# Side-chain requirements of a nanobody directed at a PASTA domain

A surface rich in proline and leucine gives a binder few polar side chains to pair with. This site, on a PASTA domain-containing protein from Micromonospora, posed that problem: a proline-rich N-terminal stretch lay beside a helix bearing leucines, a threonine and a charged arginine. All structures and binding effects described here were computed rather than measured.

Target sequence: MPVPPLAGLPQATAEGLLTRLGLAYRVVYRPSELPPGTVVGTEPEAGTSVSTDDEVLLIISQADSPTGASPTTPSPTVTSTP

Starting nanobody: QVQLVETGGGLVQAGGSLRLSCAASGSISGIVLMGWFRQAPGKEREFVATIMDRDDSTYYADSVKGRFTISRDNGKNMVYLQMHSLKPEDTAIYYCAALYYDSNSPDGFLYYWGQGTQVTVSS

Modelled complex:
């Protein structure tokens, strides 16, 4: 079955749809201009055929410029980026 | 084929209210979720609210939580967005969207979009 086009949806909506379809998934966070908690995309990309035994990577927006503080996770790499 | 028709947009003062309606017609049995998105000038389209077809679960963008309410008619062919406490930053073209699934189609999933309705919030 094809990966649903989840980009732009909230994480909870995306997870609910994947669960309804019986697709296994894993969540990762990536900096993005989208509001935090918004789906950036998936891997494989939307429309790619997968089986229910495959795992879909659900990519969720995190703040564009992580601060030097640890806002959400205890183990971000401490590097400055512009 | 699914057709979506939005109504209810317009000009409103800050603090005001509007109710957007979206009528779906055509082959609507394949719709798995419906929702509202918006695009302000110079910005990317952003999620506003969704409602799931089977359990009526609702989800909102943080920027509209507590102010906007999505709901659906029992016939599942009408979706509403009730907007309260409108702010100038809510100014955008609001699009109704439906995600459709057809297991017999090579495309599988398709988004259908309305033409959009302008909401303008003046200060």

Numbering runs sequentially along each chain, not by an antibody scheme. In the starting model, the binder's CDR1 and CDR2 loops faced the target helix around Thr13, Leu17 and Arg20, while CDR3 covered target Met1 to Pro5 and reached Leu21. Each step introduced binder mutations into the baseline, the best design up to that point.

## 1. L33R, Y59E, L99I and F109R

Binder Leu33 grazed target Thr13 and Leu17, Tyr59 rested on Pro10, Ala12 and Thr13, and Leu99 met Pro5. Binder Phe109 spanned target Pro2 to Pro5 and Leu21. The combination was computed to be strongly unfavorable, and no reliable binding geometry emerged. Placing charges against largely nonpolar surface was a likely cause.

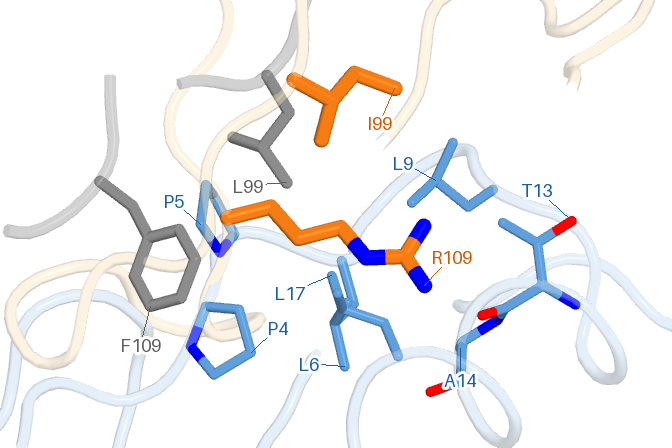
F109R and L99I near target Pro4, Pro5, Leu9 and Leu17, overlaid on the earlier pose, with old side chains gray, new ones orange and target residues blue. These views use one predicted model apiece and draw its polar contacts as dashes; a bond that most other predictions lack is treated as absent in the text.

## 2. I28T, M52P, R54E and S57R

Binder Met52 touched target Leu17, and Arg54 lay against the like-charged target Arg20; Ile28 and Ser57 had no persistent contacts. The score was essentially unchanged, so the baseline stayed. Binder Glu54 formed a salt bridge with target Arg20 and Leu33 settled against Leu9 and Thr13, but Pro52 lost Leu17. Gains and losses may have cancelled.

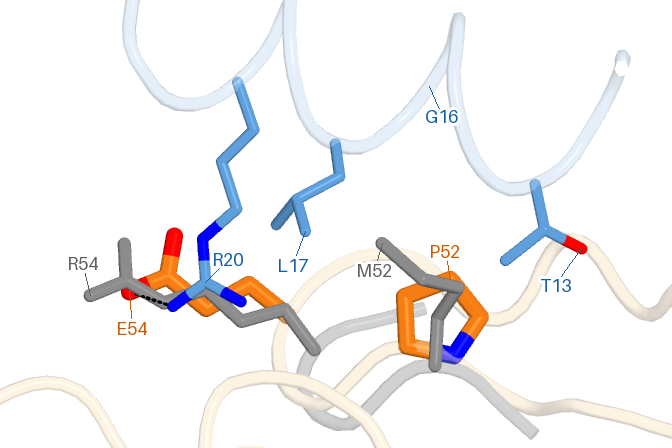
R54E and M52P beside target Thr13, Gly16, Leu17 and Arg20.

## 3. Y59F and Y101I

Binder Tyr59 covered target Pro10, Ala12 and Thr13, while Tyr101 lay over Met1 and Pro2. Replacing both was predicted to weaken binding greatly, and the model could not place the variant with confidence. Loss of either the hydroxyl at 59 or the aromatic side chain at 101 could have been responsible.

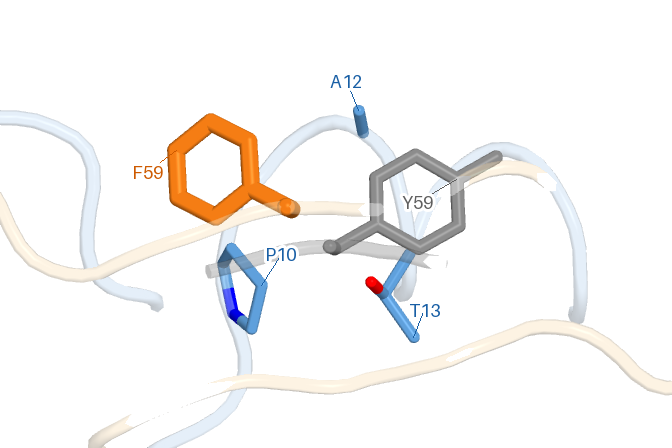
Y59F with target Pro10, Ala12 and Thr13.

## 4. L33I and Y111E

Binder Leu33 only brushed the target helix, whereas Tyr111 lay against target Pro5 and hydrogen-bonded to its backbone. This variant was far inferior by the score and had no dependable pose. Glutamate probably suited the proline poorly, lacking both a ring and a side-chain hydrogen-bond donor, although L33I may have contributed.

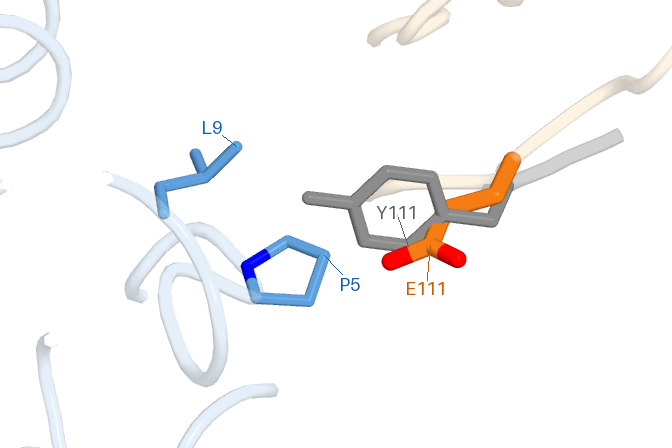
Y111E with target Pro5 and Leu9.

## 5. Y59I and F109M

These mutations replaced the binder rings that covered target Pro10, Ala12 and Thr13 (Tyr59), and Pro2 to Pro5 and Leu21 (Phe109). The pair was computed to be highly unfavorable, leaving the binder's position uncertain. Both replacements were hydrophobic, suggesting that shape also mattered; flat aromatic faces generally stack well on proline rings.

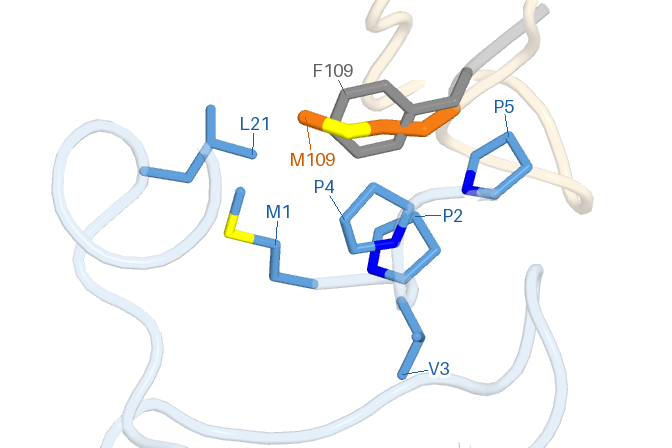
F109M against target Met1 to Pro5 and Leu21.

## 6. Y59R, Y101F, F109I and Y111L

Binder Tyr59 contacted the start of the target helix, and Tyr101, Phe109 and Tyr111 together covered target Met1 to Pro5. A large weakening of binding was predicted, with no trustworthy model of the complex. Removing so much aromatic surface plausibly undermined the interface, but no single mutation could be blamed.

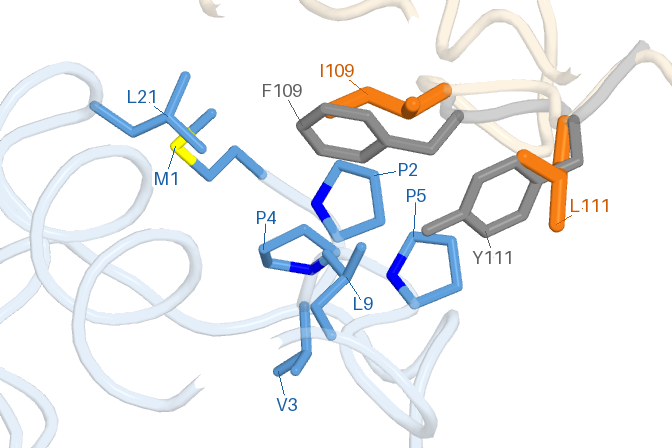
F109I and Y111L overlaid on the earlier pose, near target Met1 to Pro5, Leu9 and Leu21.

## 7. M52F and R54D

Binder Met52 reached only target Leu17, and Arg54 still faced the positive charge of target Arg20. The pair was predicted to strengthen binding and entered the baseline.

Binder Phe52 extended across target Thr13, Gly16, Leu17 and Arg20, while Asp54 and the existing Asp55 both formed salt bridges with Arg20. Binder Val32 lost its side-chain packing against the helix, and Tyr59 left target Thr13. Because glycine has no side chain, target Gly16 probably left room for a ring to lie close to the helix. Unlike step 2, charge reversal here came with broader packing at 52, which may explain the different result.

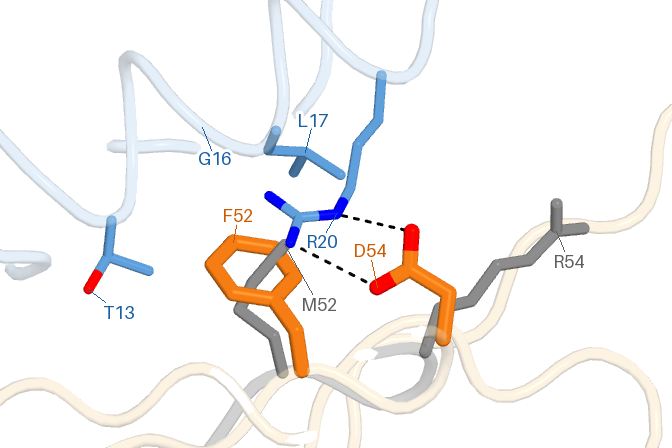
M52F and R54D beside target Thr13, Gly16, Leu17 and Arg20.

## 8. D55F and Y111F

Binder Asp55 was paired with target Arg20, and Tyr111 was hydrogen-bonded to the backbone of target Pro5. By the score, the variant was inferior. Binder Phe55 made no lasting contact, and Phe111 kept its packing against target Pro5 without the hydrogen bond. These polar losses apparently outweighed a restored contact between binder Tyr59 and target Thr13.

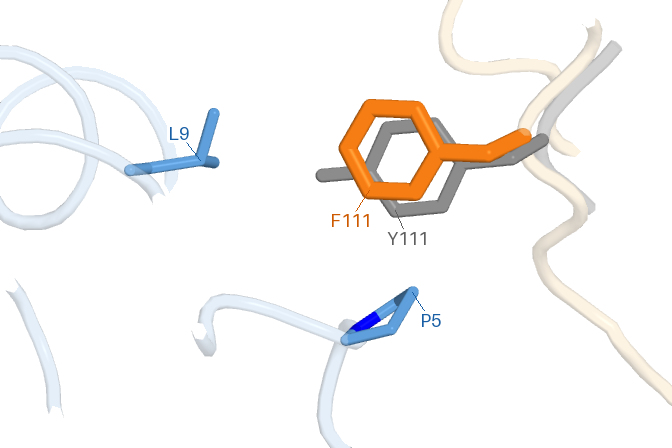
Y111F with target Pro5 and Leu9.

## 9. F52S and F109M

Binder Phe52 lay along the target helix, and Phe109 linked the target's N-terminal prolines to Leu21. Changing both was computed to be very unfavorable, and the binding mode was left unresolved. Serine was presumably too small to cover the helix, while F109M had also accompanied the large loss in step 5.

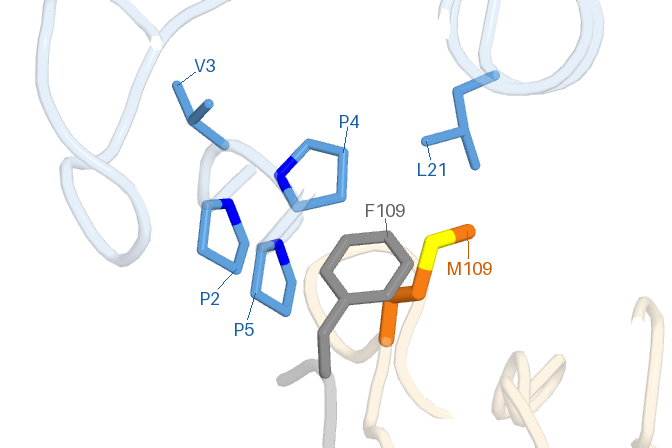
F109M with target Pro2 to Pro5 and Leu21.

## 10. D54E and S57E

Binder Asp54 was both nestled against and ion-paired with target Arg20, which Ser57 only grazed. The mutations were computed to be about neutral and were not retained. Both glutamates formed salt bridges with target Arg20, and binder Leu33 gained Thr13, but position 54 lost its close packing. An arginine already paired with carboxylates may have had little to gain from another.

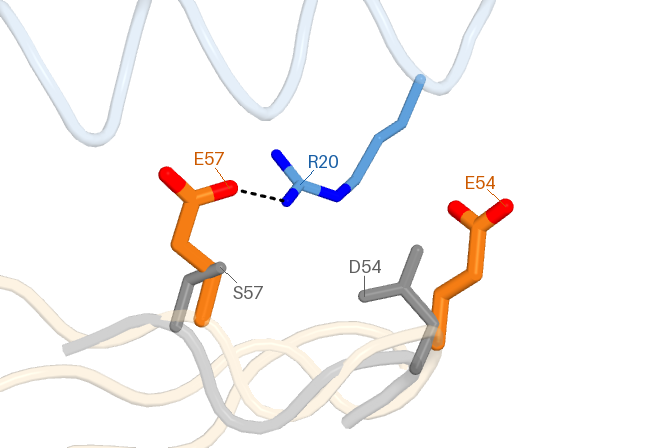
D54E and S57E around target Arg20.

## 11. S57A and F109I

Binder Ser57 lay at the margin of target Arg20, and Phe109 covered Pro2 to Pro5 and Leu21. Binding was predicted to weaken. Binder Ala57 remained marginal, while Ile109 kept the prolines but lost target Val3 and Leu21. Binder Tyr111 also lost its hydrogen bond, though Leu99 gained target Leu17. Isoleucine was probably too short to bridge the N-terminal stretch and the helix.

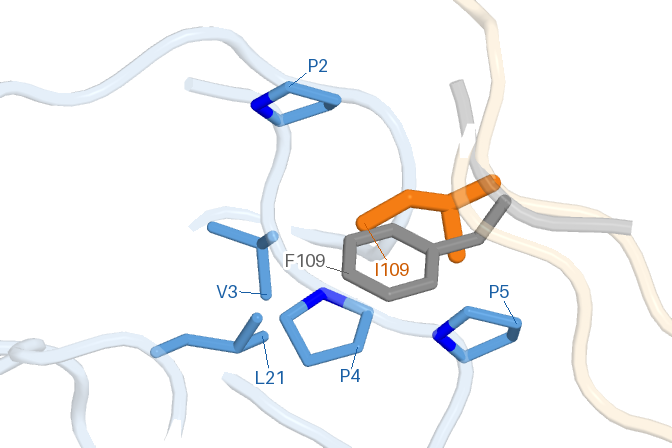
F109I with target Pro2 to Pro5 and Leu21.

## 12. F109W and Y111W

Binder Phe109 touched target Pro2 to Pro5 and Leu21, while Tyr111 met Pro5 through both its ring and its hydroxyl. The double mutation was computed to be favorable and was carried forward.

Binder Trp109 gave up target Val3 but kept the other contacts, reached Leu17 and hydrogen-bonded to the backbone of Pro2. Binder Trp111 preserved both interactions with target Pro5 and added Leu9, while Tyr59 regained Thr13. Tryptophan likely suited this region because it combines a broad face for prolines and leucines with an NH donor for backbone carbonyls. The two contributions were not separated.

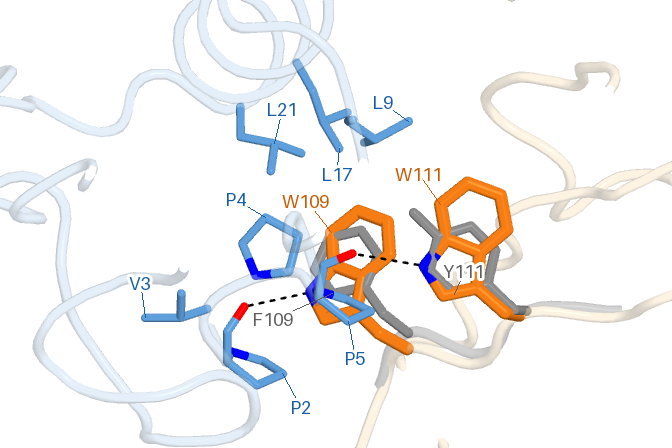
F109W and Y111W against target Pro2 to Pro5, Leu9, Leu17 and Leu21.

## 13. D56G, Y100D, N104S and D107A

Of these binder residues, only Asp107 touched the target, lightly at Pro2. The score showed no appreciable change, and the baseline stood. The replacements made no new contacts, consistent with their peripheral positions, although binder Trp109 lost target Leu17.

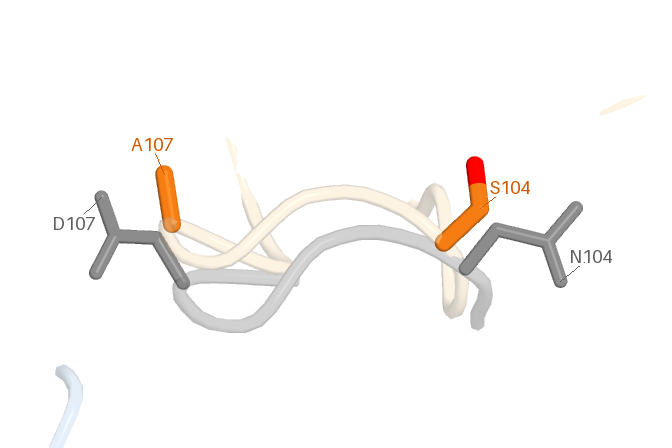
D107A and N104S, with no target residue near enough to be drawn.

## 14. F52W and Y59L

Binder Phe52 covered target Thr13, Gly16, Leu17 and Arg20, and Tyr59 now rested on Ala12 and Thr13. The resulting design was inferior by the score. Binder Trp52 reached no further residues, Leu59 exchanged target Thr13 for Pro10, and Leu33 picked up Thr13. Either excess bulk at 52 or loss of the tyrosine at 59 may have worsened the fit.

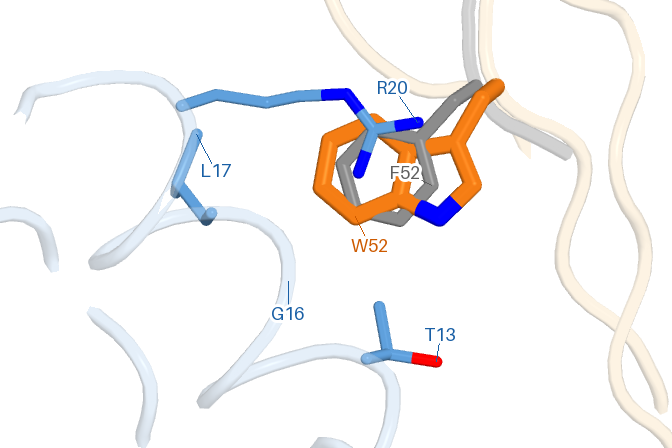
F52W beside target Thr13, Gly16, Leu17 and Arg20.

## 15. S57T, N104S, S105L and D107A

Binder Ser57 and Asp107 skimmed target Arg20 and Pro2, respectively; Asn104 and Ser105 had no stable contacts. This set was predicted to strengthen binding and became the baseline. Binder Ala107 added only a faint touch on target Gly47, so the contacts did not explain the gain. N104S and D107A had also appeared in the neutral step 13, hinting at a role for S57T or S105L without establishing one.

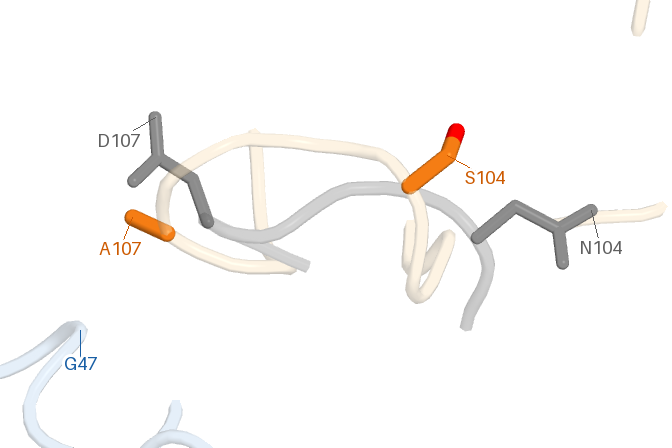
D107A and N104S with target Gly47.

## 16. D55N and T57S

Binder Asp55 formed a salt bridge with target Arg20, which Thr57 touched lightly. The change was computed to be unfavorable. Binder Asn55 offered the arginine only a hydrogen bond, and Ser57 remained marginal. Together with step 8, this suggested that charge mattered at 55, though reverting position 57 may also have carried a cost.

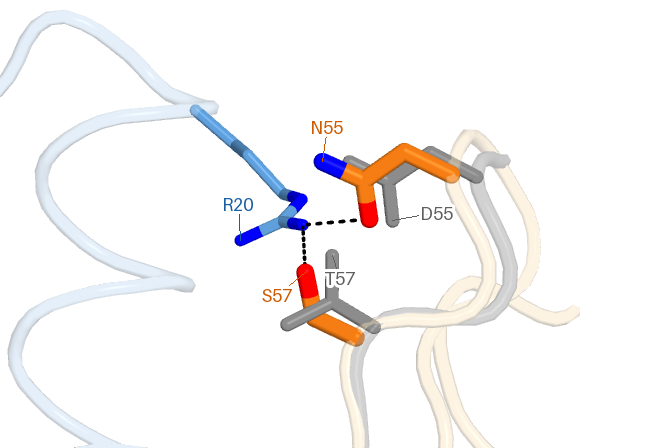
D55N and T57S next to target Arg20.

## 17. D54T and Y101L

Binder Asp54 was ion-paired with target Arg20, and Tyr101 covered Met1 and Pro2. Together the mutations were predicted to weaken binding substantially. Binder Thr54 scarcely reached the arginine, Leu101 lost steady contact with the target, and Trp109 left target Leu17. A new hydrogen bond from binder Thr57 to target Arg20 apparently could not offset losses at both ends of the site.

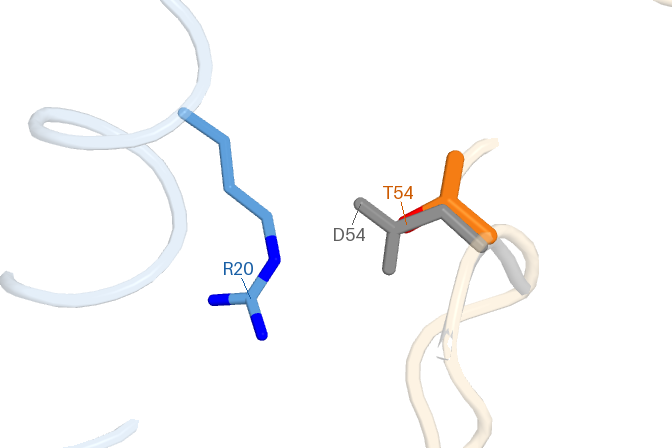
D54T next to target Arg20.

## 18. F52L, T57S, W109F and L110P

Binder Phe52 and Trp109 made broad contacts with the target helix and N-terminal stretch, respectively; Thr57 grazed target Arg20, and Leu110 had no steady partner. The score placed this variant as far inferior.

Binder Leu52 retained only target Gly16, and Phe109 regained Val3 but lost Leu17 and the Pro2 hydrogen bond. Binder Trp111 also lost its hydrogen bond, perhaps because Pro110 altered the loop. Binder Asp53 replaced Asp55 as a partner of target Arg20, and Val32 returned to the helix, but these adjustments seemingly could not make up for the reduced coverage.

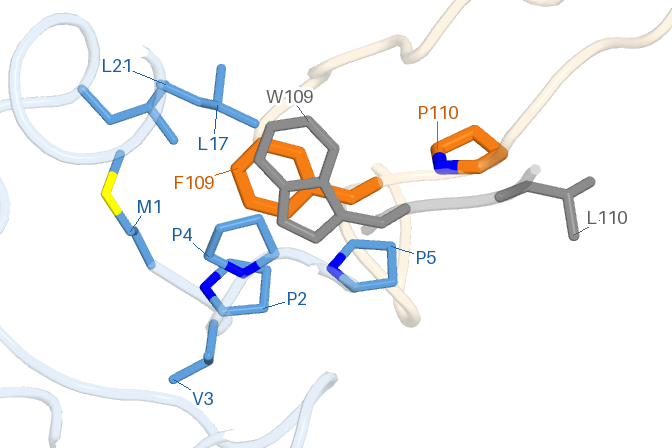
W109F and L110P near target Met1 to Pro5, Leu17 and Leu21.

## The final design and what the predictions favor

The best design came from step 15 and carried M52F, R54D, S57T, N104S, S105L, D107A, F109W and Y111W. It was far superior to the start by the score, with a moderately confident predicted interface.

Final nanobody: QVQLVETGGGLVQAGGSLRLSCAASGSISGIVLMGWFRQAPGKEREFVATIFDDDDTTYYADSVKGRFTISRDNGKNMVYLQMHSLKPEDTAIYYCAALYYDSSLPAGWLWYWGQGTQVTVSS

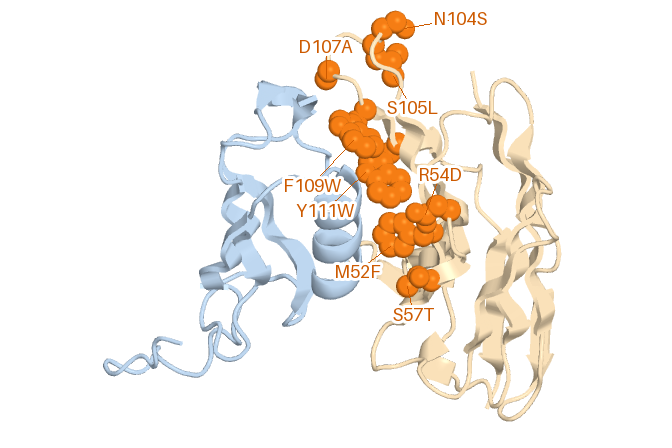
The final complex, with the target pale blue, the binder pale orange and side chains that differ from the start as orange spheres.

At the target's proline-rich N-terminal stretch, the predictions favored large aromatic side chains. Binder Trp109 and Trp111 covered prolines and nearby leucines while hydrogen-bonding to the backbone, supported by Tyr101 on target Met1 and Pro2 and by Leu99 on Pro5. Along the target helix, they favored phenylalanine at binder position 52 and acidic residues at 54 and 55 facing target Arg20. Binder Tyr59 on target Ala12 and Thr13, Thr50 hydrogen-bonded to Thr13, and Phe47 on Pro10 completed the interface.

Because mutations were always made in groups, these preferences remain inferences. The predictions argued against aliphatic or charged side chains at binder positions 109 and 111, smaller ones at 52, replacing Tyr59 or Tyr101, and removing the negative charge at 54 or 55. Overall, they favored aromatic faces with hydrogen-bond donors over the target's prolines, and paired carboxylates at its arginine.